Mutating a minibinder against a Hymenobacter M15 peptidase

The target is an M15 family peptidase from Hymenobacter, or possibly one domain of it: MATTAQLTKRYGAAYPRSAAFETRWMEMYTLPIWLKPHFATVYEGKPVTRIWMNKDAIEPFEAVMHELVCTGLIHEIKTYDGCYNPRLMRGLNTPSVHSWGLAFDFNAKLNPLGKAPYGPGMFTREFVAVWKKHGFTAGADFGKGRSDAMHFEFTRKAV

The starting design is an 85-residue minibinder: GLEKEIKKELSKLIKLMRKLYRAAKKKGDDKDAQKKYKKYKKQTIKLYKKLNKAVKEEDDEKSKKYLKEIKRFGKRMKKFLKELE

Computed backbone of the complex, before any changes:
């Protein structure tokens, strides 16, 4: 898991929003034909067909999606709740990893910030393990009181 | 048309992969079953990548080629699934 300093060194500052960062590091990932059907109703009942994400996250994100589809675990995804969102954390000078387009939120209502992971209706350990296998840090692992089970981030290349 | 047939065959292949995953998981101590499952998963990913590239490039000849490969691969996978069950 990369520090803010490591992320800033590789990608530049996350805030304020920068066209230079976006041009260099962000890419519109069009969902492939084998993935798109699983995202047909995930955004307030509407489809997601493209995700603006950091180039470094594309290969690991796609690897996770392949395995979730092939295992059937993809059915655990009910909503897509965002990736790129340049902002500072509330009351802190620490930017969210979403500010670098390296974090993904799914099932935010079912997996709210601060709720203990792996309860009824939440992501299973098996689902989370797929993300971790492909180099993601899972917010389910952030520790008691700070668990963010909706959240998966890929900061490995900045370490 | 071609797009409709691609969606149909991908749906069939995904269902087969899901069944194969579950069958292999039940045989968790069977190293041969696990090795063979991993081989089918790897080939599925390879075919997805080839087909998606052909579709993105609007290359109908390659799309038809990889669709035919997917159909043949699905038949082999279905046979293996029956052996596990």
């Amino acid at each position: 898991m990369a520090t803010t300093a490591q992320l800033t060194k590789r990608y530049g500052a996350a805030y304020p929003r920068s066209a230079a960062f976006e041009t260099r590091w962000m890419e519109m990932y069009t969902l492939p034909i084998w993935l798109k059907p699983h995202f047909a109703t995930v955004y307030e009942g509407k489809p997601v067909t493209r995700i603006w994400m950091n180039k470094d996250a594309i290969e690991p994100f796609e690897a996770v999606m392949h395995e979730l589809v092939c295992t059937g675990l993809i059915h655990e995804i009910k909503t897509y709740d965002g990736c790129y969102n340049p902002r500072l954390m509330r009351g802190l000078n620490t930017p969210s990893v979403h500010s670098w387009g390296l974090a993904f939120d799914f099932n935010a209502k079912l997996n709210p910030l601060g709720k203990a992971p792996y309860g009824p209706g939440m992501f299973t350990r098996e689902f989370v393990a797929v993300w971790k296998k492909h180099g993601f840090t899972a917010g389910a692992d952030f520790g008691k009181g700070r668990s963010d089970a909706m959240h998966f981030e890929f900061t490995r290349k900045a370490v | 048309g071609l797009e409709k047939e691609i969606k149909k065959e991908l749906s069939k292949l995904i269902k087969l992969m899901r069944k194969l995953y579950r069958a292999a998981k039940k045989k968790g101590d069977d190293k041969d079953a696990q090795k063979k499952y991993k081989k089918y998963k790897k080939q599925t990913i390879k075919l997805y990548k080839k087909l998606n590239k052909a579709v993105k490039e609007e290359d109908d000849e390659k799309s038809k080629k990889y669709l035919k490969e997917i159909k043949r691969f699905g038949k082999r996978m279905k046979k293996f699934l029956k052996e596990l069950e």

The site on the target includes a helical stretch from Glu59 to Thr71, the adjoining Gly72 and His75, a loop carrying Pro32, Ile33 and Trp34, and helical residues Glu126 and Lys133. All structures and changes in binding described here are computational predictions, unconfirmed by measurement. Each step makes one mutation in the best binder so far, the incumbent, and is judged against it. The first incumbent is the starting design, which has no reliable modelled position on the target.

What does p.Ile45Tyr do in the binder's second helix?

Result: The design ranks far better and becomes the incumbent. Tyr45 lies against the target's Trp34, Glu62 and His66 and hydrogen-bonds to Glu62. With no dependable earlier pose, the old contacts are unknown, but the ring plausibly offers reach and a broad surface that branched isoleucine lacks.

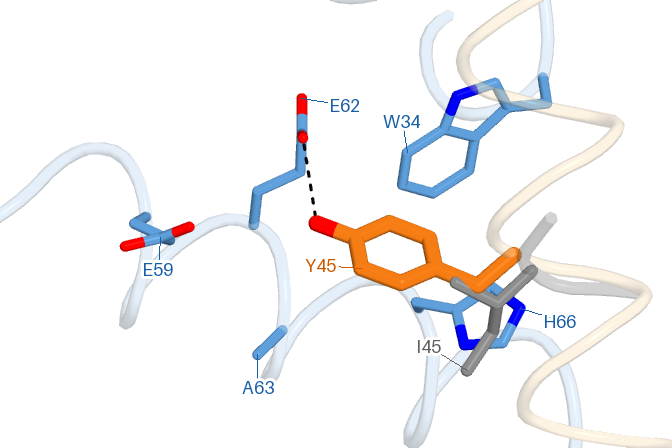
Close-up of p.Ile45Tyr with Trp34, Glu62 and His66, showing the old side chain in gray, the new one in orange and target residues in blue. Here and below, any dashes link polar atoms that lie close in one sampled model; some don't hold up in repeat predictions, and the text doesn't count them.

How does p.Arg18Gln fare in the first helix?

Result: The mutation is expected to enhance affinity and is carried forward. Like arginine, Gln18 hydrogen-bonds to the backbone of the target's Val69 and rests against Gly72. The contacts alone do not explain the gain, though a neutral amide may make that bond at less cost than a charged group, which is harder to strip of water.

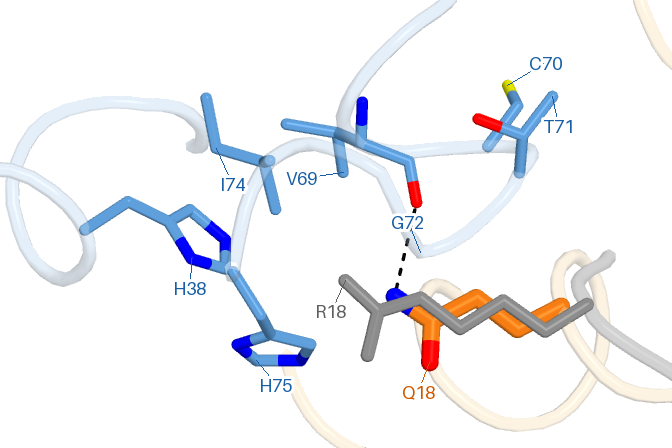
The p.Arg18Gln mutation beside target residues Val69 and Gly72.

What about p.Thr44Val, which trades a hydroxyl for a methyl in the second helix?

Result: The design ranks worse, so threonine stays. Both residues only graze the target's His66, leaving no clear change in contacts. A wholly nonpolar side chain may be a poorer neighbor for the polar histidine ring.

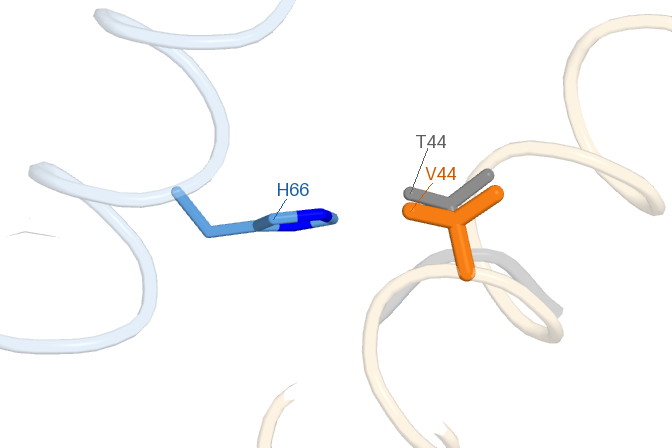
The p.Thr44Val mutation next to the target's His66.

Back in the first helix, what follows from p.Gln18Lys?

Result: The modelled interaction gets much weaker, and Gln18 stays. Lysine still touches the target's Gly72 but loses the hydrogen bond to the Val69 backbone. Arginine makes that bond despite its charge, so the placement of the donor probably matters too.

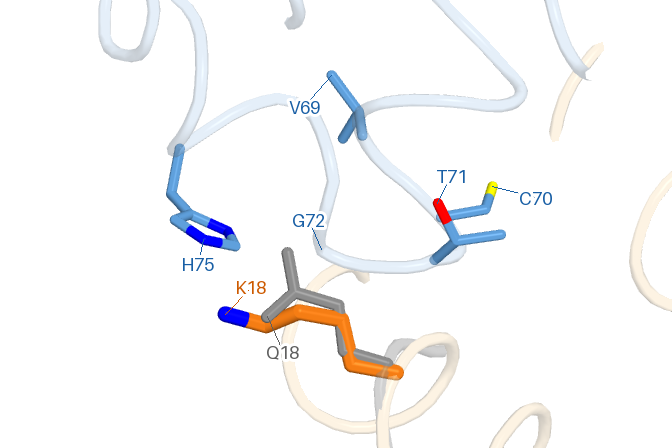
Target residues Val69 and Gly72 around p.Gln18Lys.

How does the second helix respond to p.Tyr45Thr?

Result: The modelled interface deteriorates sharply, and the mutation is dropped. Thr45 still meets the target's His66, but tyrosine's packing and hydrogen bond with Glu62 are gone. Like isoleucine, threonine branches close to the backbone and seems too short to span this surface.

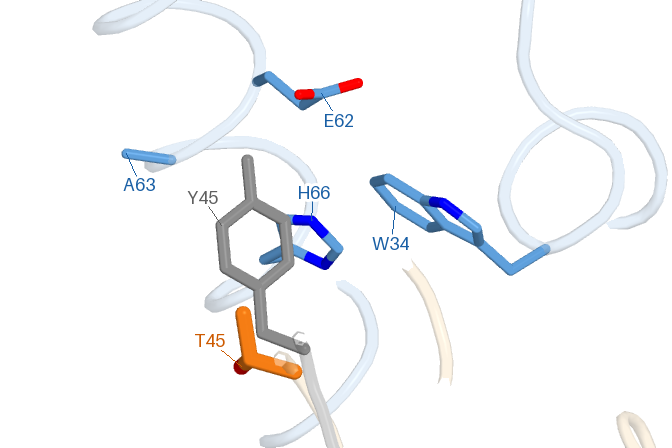
The p.Tyr45Thr mutation with the target's Glu62 and His66.

And p.Thr44Ser, which removes a methyl one position earlier?

Result: The modelled interface improves, making this the new incumbent. Where threonine only brushes the target's His66, Ser44 hydrogen-bonds to it, perhaps because the unbranched side chain can orient its hydroxyl more freely. Elsewhere, binder Lys7 gains contact with target Ile33, and binder Ile14 with target Trp34.

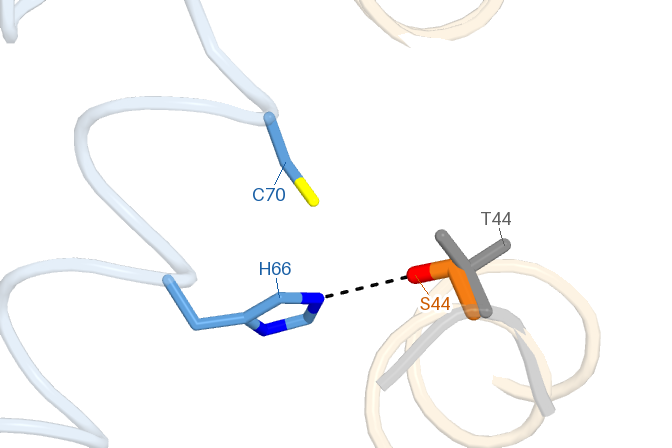
The p.Thr44Ser mutation near target residues His66 and Cys70.

What happens with p.Lys41Leu, a turn away on the same helix?

Result: It is expected to reduce affinity and is not kept. Lys41 forms a salt bridge with the target's Glu67 and leans on Cys70, though it sits near the like-charged Lys133. Leucine removes that repulsion and packs against His66, Glu67 and Cys70, but cannot form the bridge. Binder Ile14 also shifts from target Trp34 to His38, and binder Gln18 gains contacts with target Cys70 and Thr71. The bridge appears to be worth more than these additions.

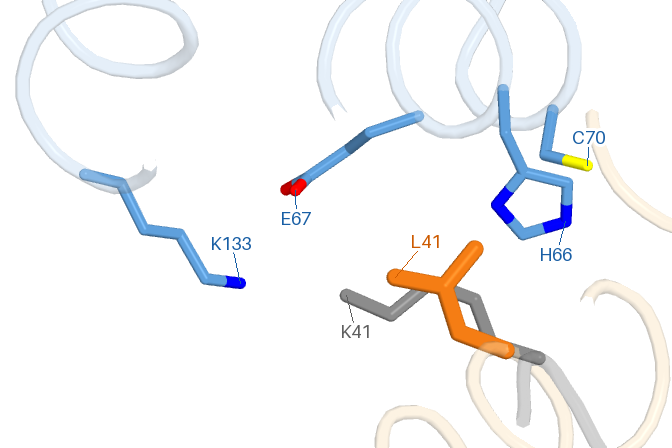
Target residues His66, Glu67, Cys70 and Lys133 around p.Lys41Leu.

What does reversing a charge with p.Lys49Glu do to the second helix?

Result: The design ranks worse, and lysine remains. Lys49 only skims the target's Glu62, while glutamate makes no lasting contact, and binder Lys7 loses touch with target Ile33. Charges act at a distance, so a negative one near this acidic patch is probably unfavorable even without contact.

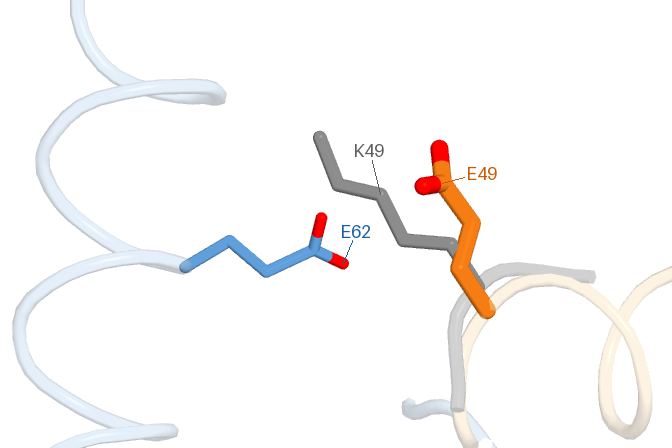
The p.Lys49Glu mutation and the target's Glu62.

How does a different ring, p.Tyr45His, compare?

Result: The ranking is about level, so the incumbent stands. His45 keeps the hydrogen bond to the target's Glu62 and the packing on His66. It gives up packing on Glu62 but adds a hydrogen bond involving backbone with His66. A smaller polar ring seems able to do much the same job.

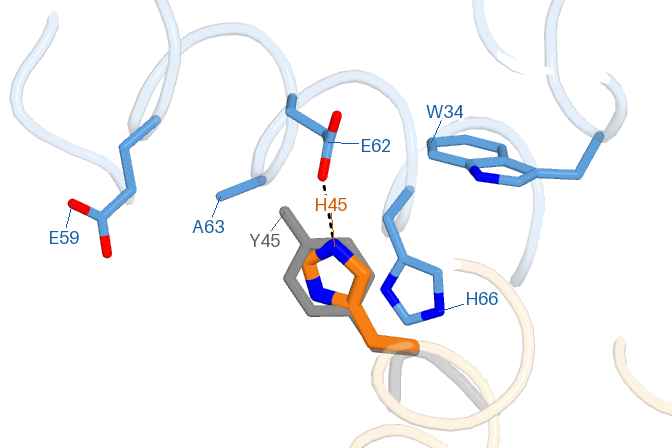
The p.Tyr45His mutation facing target residues Glu62 and His66.

What comes of p.Tyr48Glu, one turn further along?

Result: The modelled interaction gets weaker, and Tyr48 is retained. Its ring packs against the target's Trp34 and His66. Glutamate still touches Trp34 and hydrogen-bonds to His66, but binder Ser44 loses its own bond to that histidine. The binder's Lys7 leaves target Ile33, while its Leu51 and Tyr45 gain Ile33 and Trp34 respectively. An aromatic face likely suits the two target rings better than a carboxylate does.

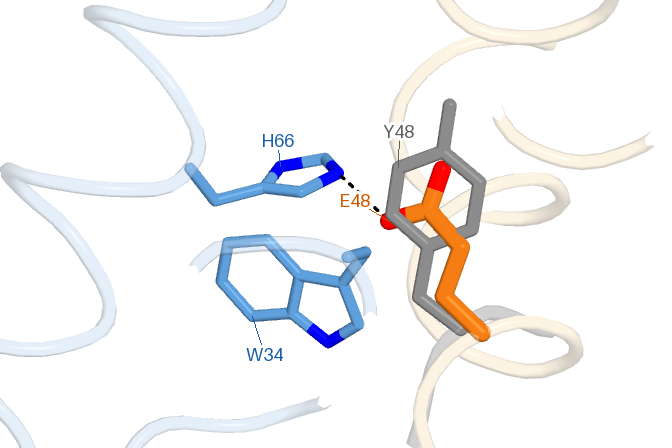
The p.Tyr48Glu mutation with the target's Trp34 and His66.

What if the second helix takes a positive charge through p.Tyr45Arg?

Result: Predicted affinity is essentially unchanged, and tyrosine stays. Arg45 leaves the target's Glu62 for a salt bridge with Glu59, packs along Ala63 and His66, and makes a hydrogen bond involving backbone with His66. Binder Lys49 also pairs with target Glu59, and binder Ile14 reaches target His38. A long side chain can apparently stand in for a ring here.

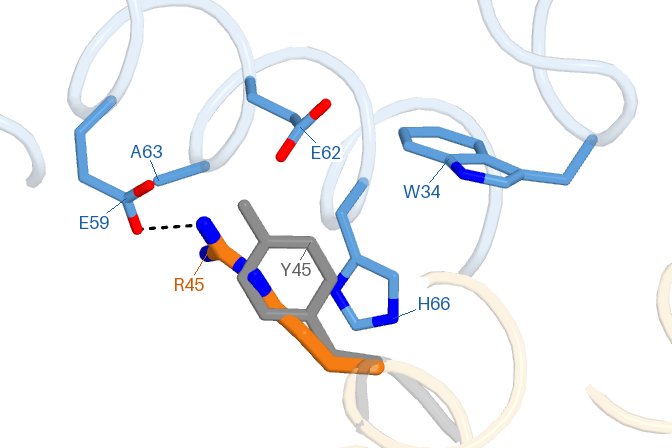
Target residues Glu59, Ala63 and His66 around p.Tyr45Arg.

Where does p.Gln18Trp, in the first helix, leave the design?

Result: It ranks worse and is set aside. Tryptophan spreads over the target's Thr71, Gly72 and His75 but loses the bond to the Val69 backbone, while binder Ile14 comes off target Trp34. Extra surface does not seem to replace a well-placed hydrogen bond.

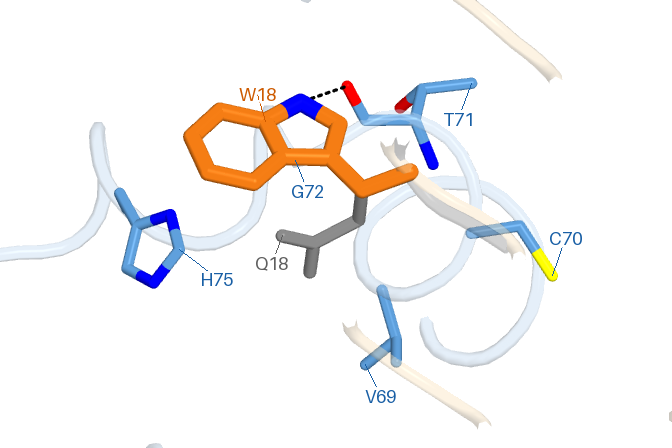
The p.Gln18Trp mutation beside target residues Val69, Thr71, Gly72 and His75.

What is the effect of removing a hydroxyl with p.Tyr45Phe?

Result: The modelled interaction holds about steady, leaving the incumbent in place. Phe45 cannot hydrogen-bond to the target's Glu62, but it packs against Trp34, Glu62, Ala63 and His66. That bond therefore looks dispensable when the side chain covers enough surface.

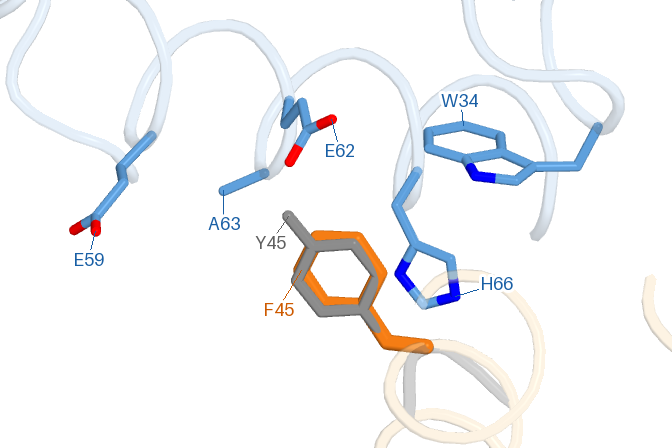
The p.Tyr45Phe mutation with the target's Trp34, Glu62, Ala63 and His66.

How does the first helix take p.Met17Trp?

Result: The modelled interface deteriorates, so methionine stays. Both side chains rest on the target's Cys70, but with tryptophan, binder Gln18 loses its bond to the target's Val69 backbone and binder Ile14 moves from target Trp34 to His38. New contacts from the binder's Tyr37 and Leu51 to the target's Cys70 backbone and Ile33, respectively, do not compensate. The rigid ring may push its neighbors out of position.

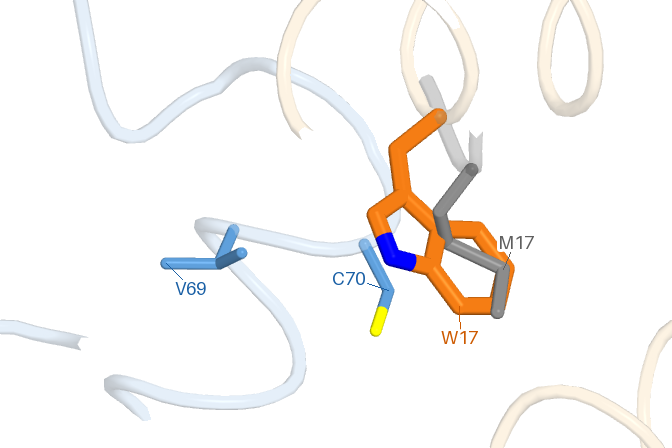
The p.Met17Trp mutation near target residues Val69 and Cys70.

And p.Tyr21Phe, a turn further along that helix?

Result: The two designs rank about equally, and Tyr21 remains. Phenylalanine preserves the packing on the target's Thr71 and drops the hydrogen bond to Glu126, suggesting that this bond adds little.

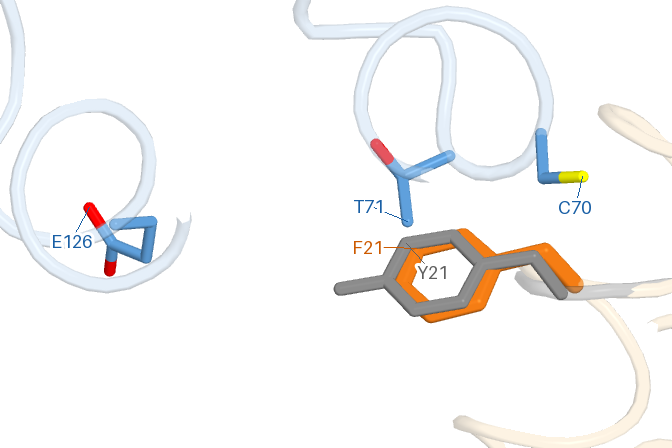
The p.Tyr21Phe mutation with the target's Thr71 and Glu126.

What does p.Lys25Leu change, another turn on?

Result: Little change in affinity is expected, and the mutation is not adopted. The salt bridge to the target's Glu126 disappears, Leu25 finds no stable partner, and binder Ile14 loses target Trp34. Unlike the bridge at binder position 41, this one seems expendable, perhaps because water competes for the charges.

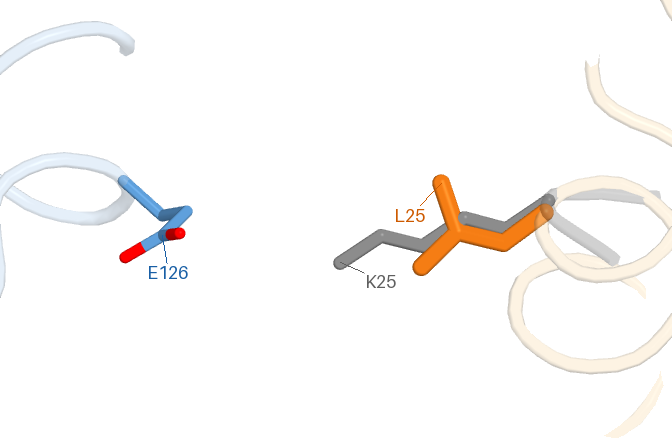
The p.Lys25Leu mutation and the target's Glu126.

How does a shorter polar side chain, p.Gln18Ser, do?

Result: It is expected to reduce affinity, so glutamine stays. Ser18 hydrogen-bonds to the backbone of the target's Thr71, and its own backbone bonds to that of Cys70. However, it loses both Val69 and Gly72, and binder Ile14 loses target Trp34. Serine is probably too short to reach glutamine's partners.

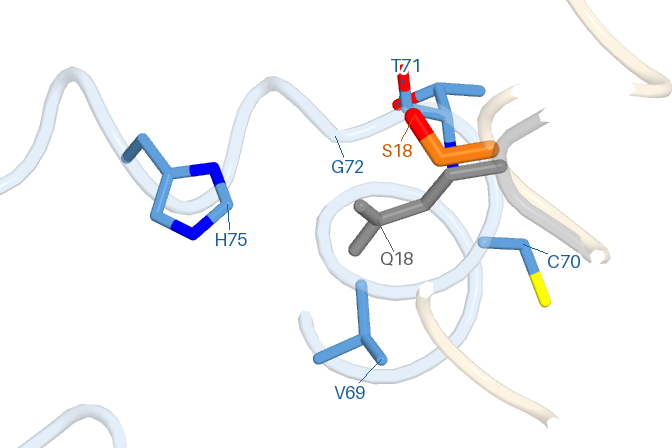
Target residues Val69, Cys70, Thr71 and Gly72 around p.Gln18Ser.

What happens with p.Ser44Arg in the second helix?

Result: The design ranks far worse and is discarded. Arg44 still hydrogen-bonds to the target's His66 and adds packing on Cys70, while binder Ile14 loses target Trp34. That loss also accompanies p.Lys25Leu without harm, so the contacts do not account for the drop. Arginine's bulk or charge may fit poorly here.

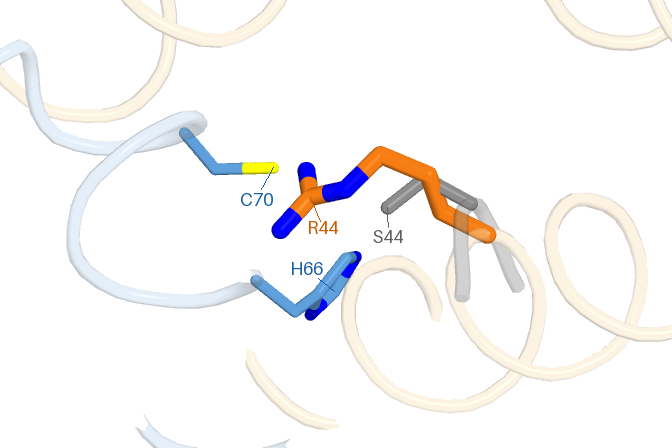
The p.Ser44Arg mutation beside the target's His66 and Cys70.

The best design overall carries p.Ile45Tyr, p.Arg18Gln and p.Thr44Ser. It ranks far better than the start and has a confidently predicted interface.

Its sequence is: GLEKEIKKELSKLIKLMQKLYRAAKKKGDDKDAQKKYKKYKKQSYKLYKKLNKAVKEEDDEKSKKYLKEIKRFGKRMKKFLKELE

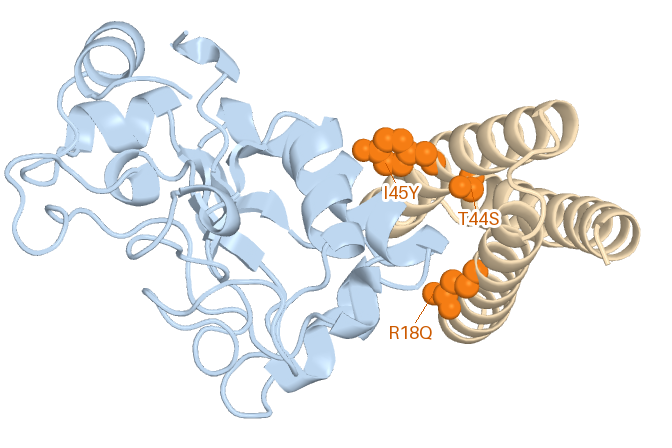
The final complex, with the target in pale blue, the binder in pale orange and the side chains that differ from the start as orange spheres.

Against this target, the predictions favor a binder whose second helix gathers around the target's His66. Binder position 45 wants a large side chain with reach: tyrosine, phenylalanine, histidine and arginine fare similarly, while isoleucine and threonine do poorly. Position 44 prefers a small hydrogen-bonding serine to threonine, valine or arginine. Binder Tyr48 covers the target's Trp34 and His66, and binder Lys41 pairs with the target's Glu67. Glutamate at binder position 48 or 49, and leucine at 41, are disfavored.

On the binder's first helix, the predictions favor Gln18, a neutral donor that reaches the target's Val69 backbone, over arginine, lysine, tryptophan or serine. Next to it, flexible Met17 suits the target's Cys70 better than tryptophan does. The binder's Lys7, Leu10, Ile14, Asn52 and Val55 line the target's loop from Pro32 to Trp34, though no step tests them directly. Either polar link to the target's Glu126 can go at little predicted cost, and extra contacts are no bargain when they displace the bond to Val69 or the bridge to Glu67.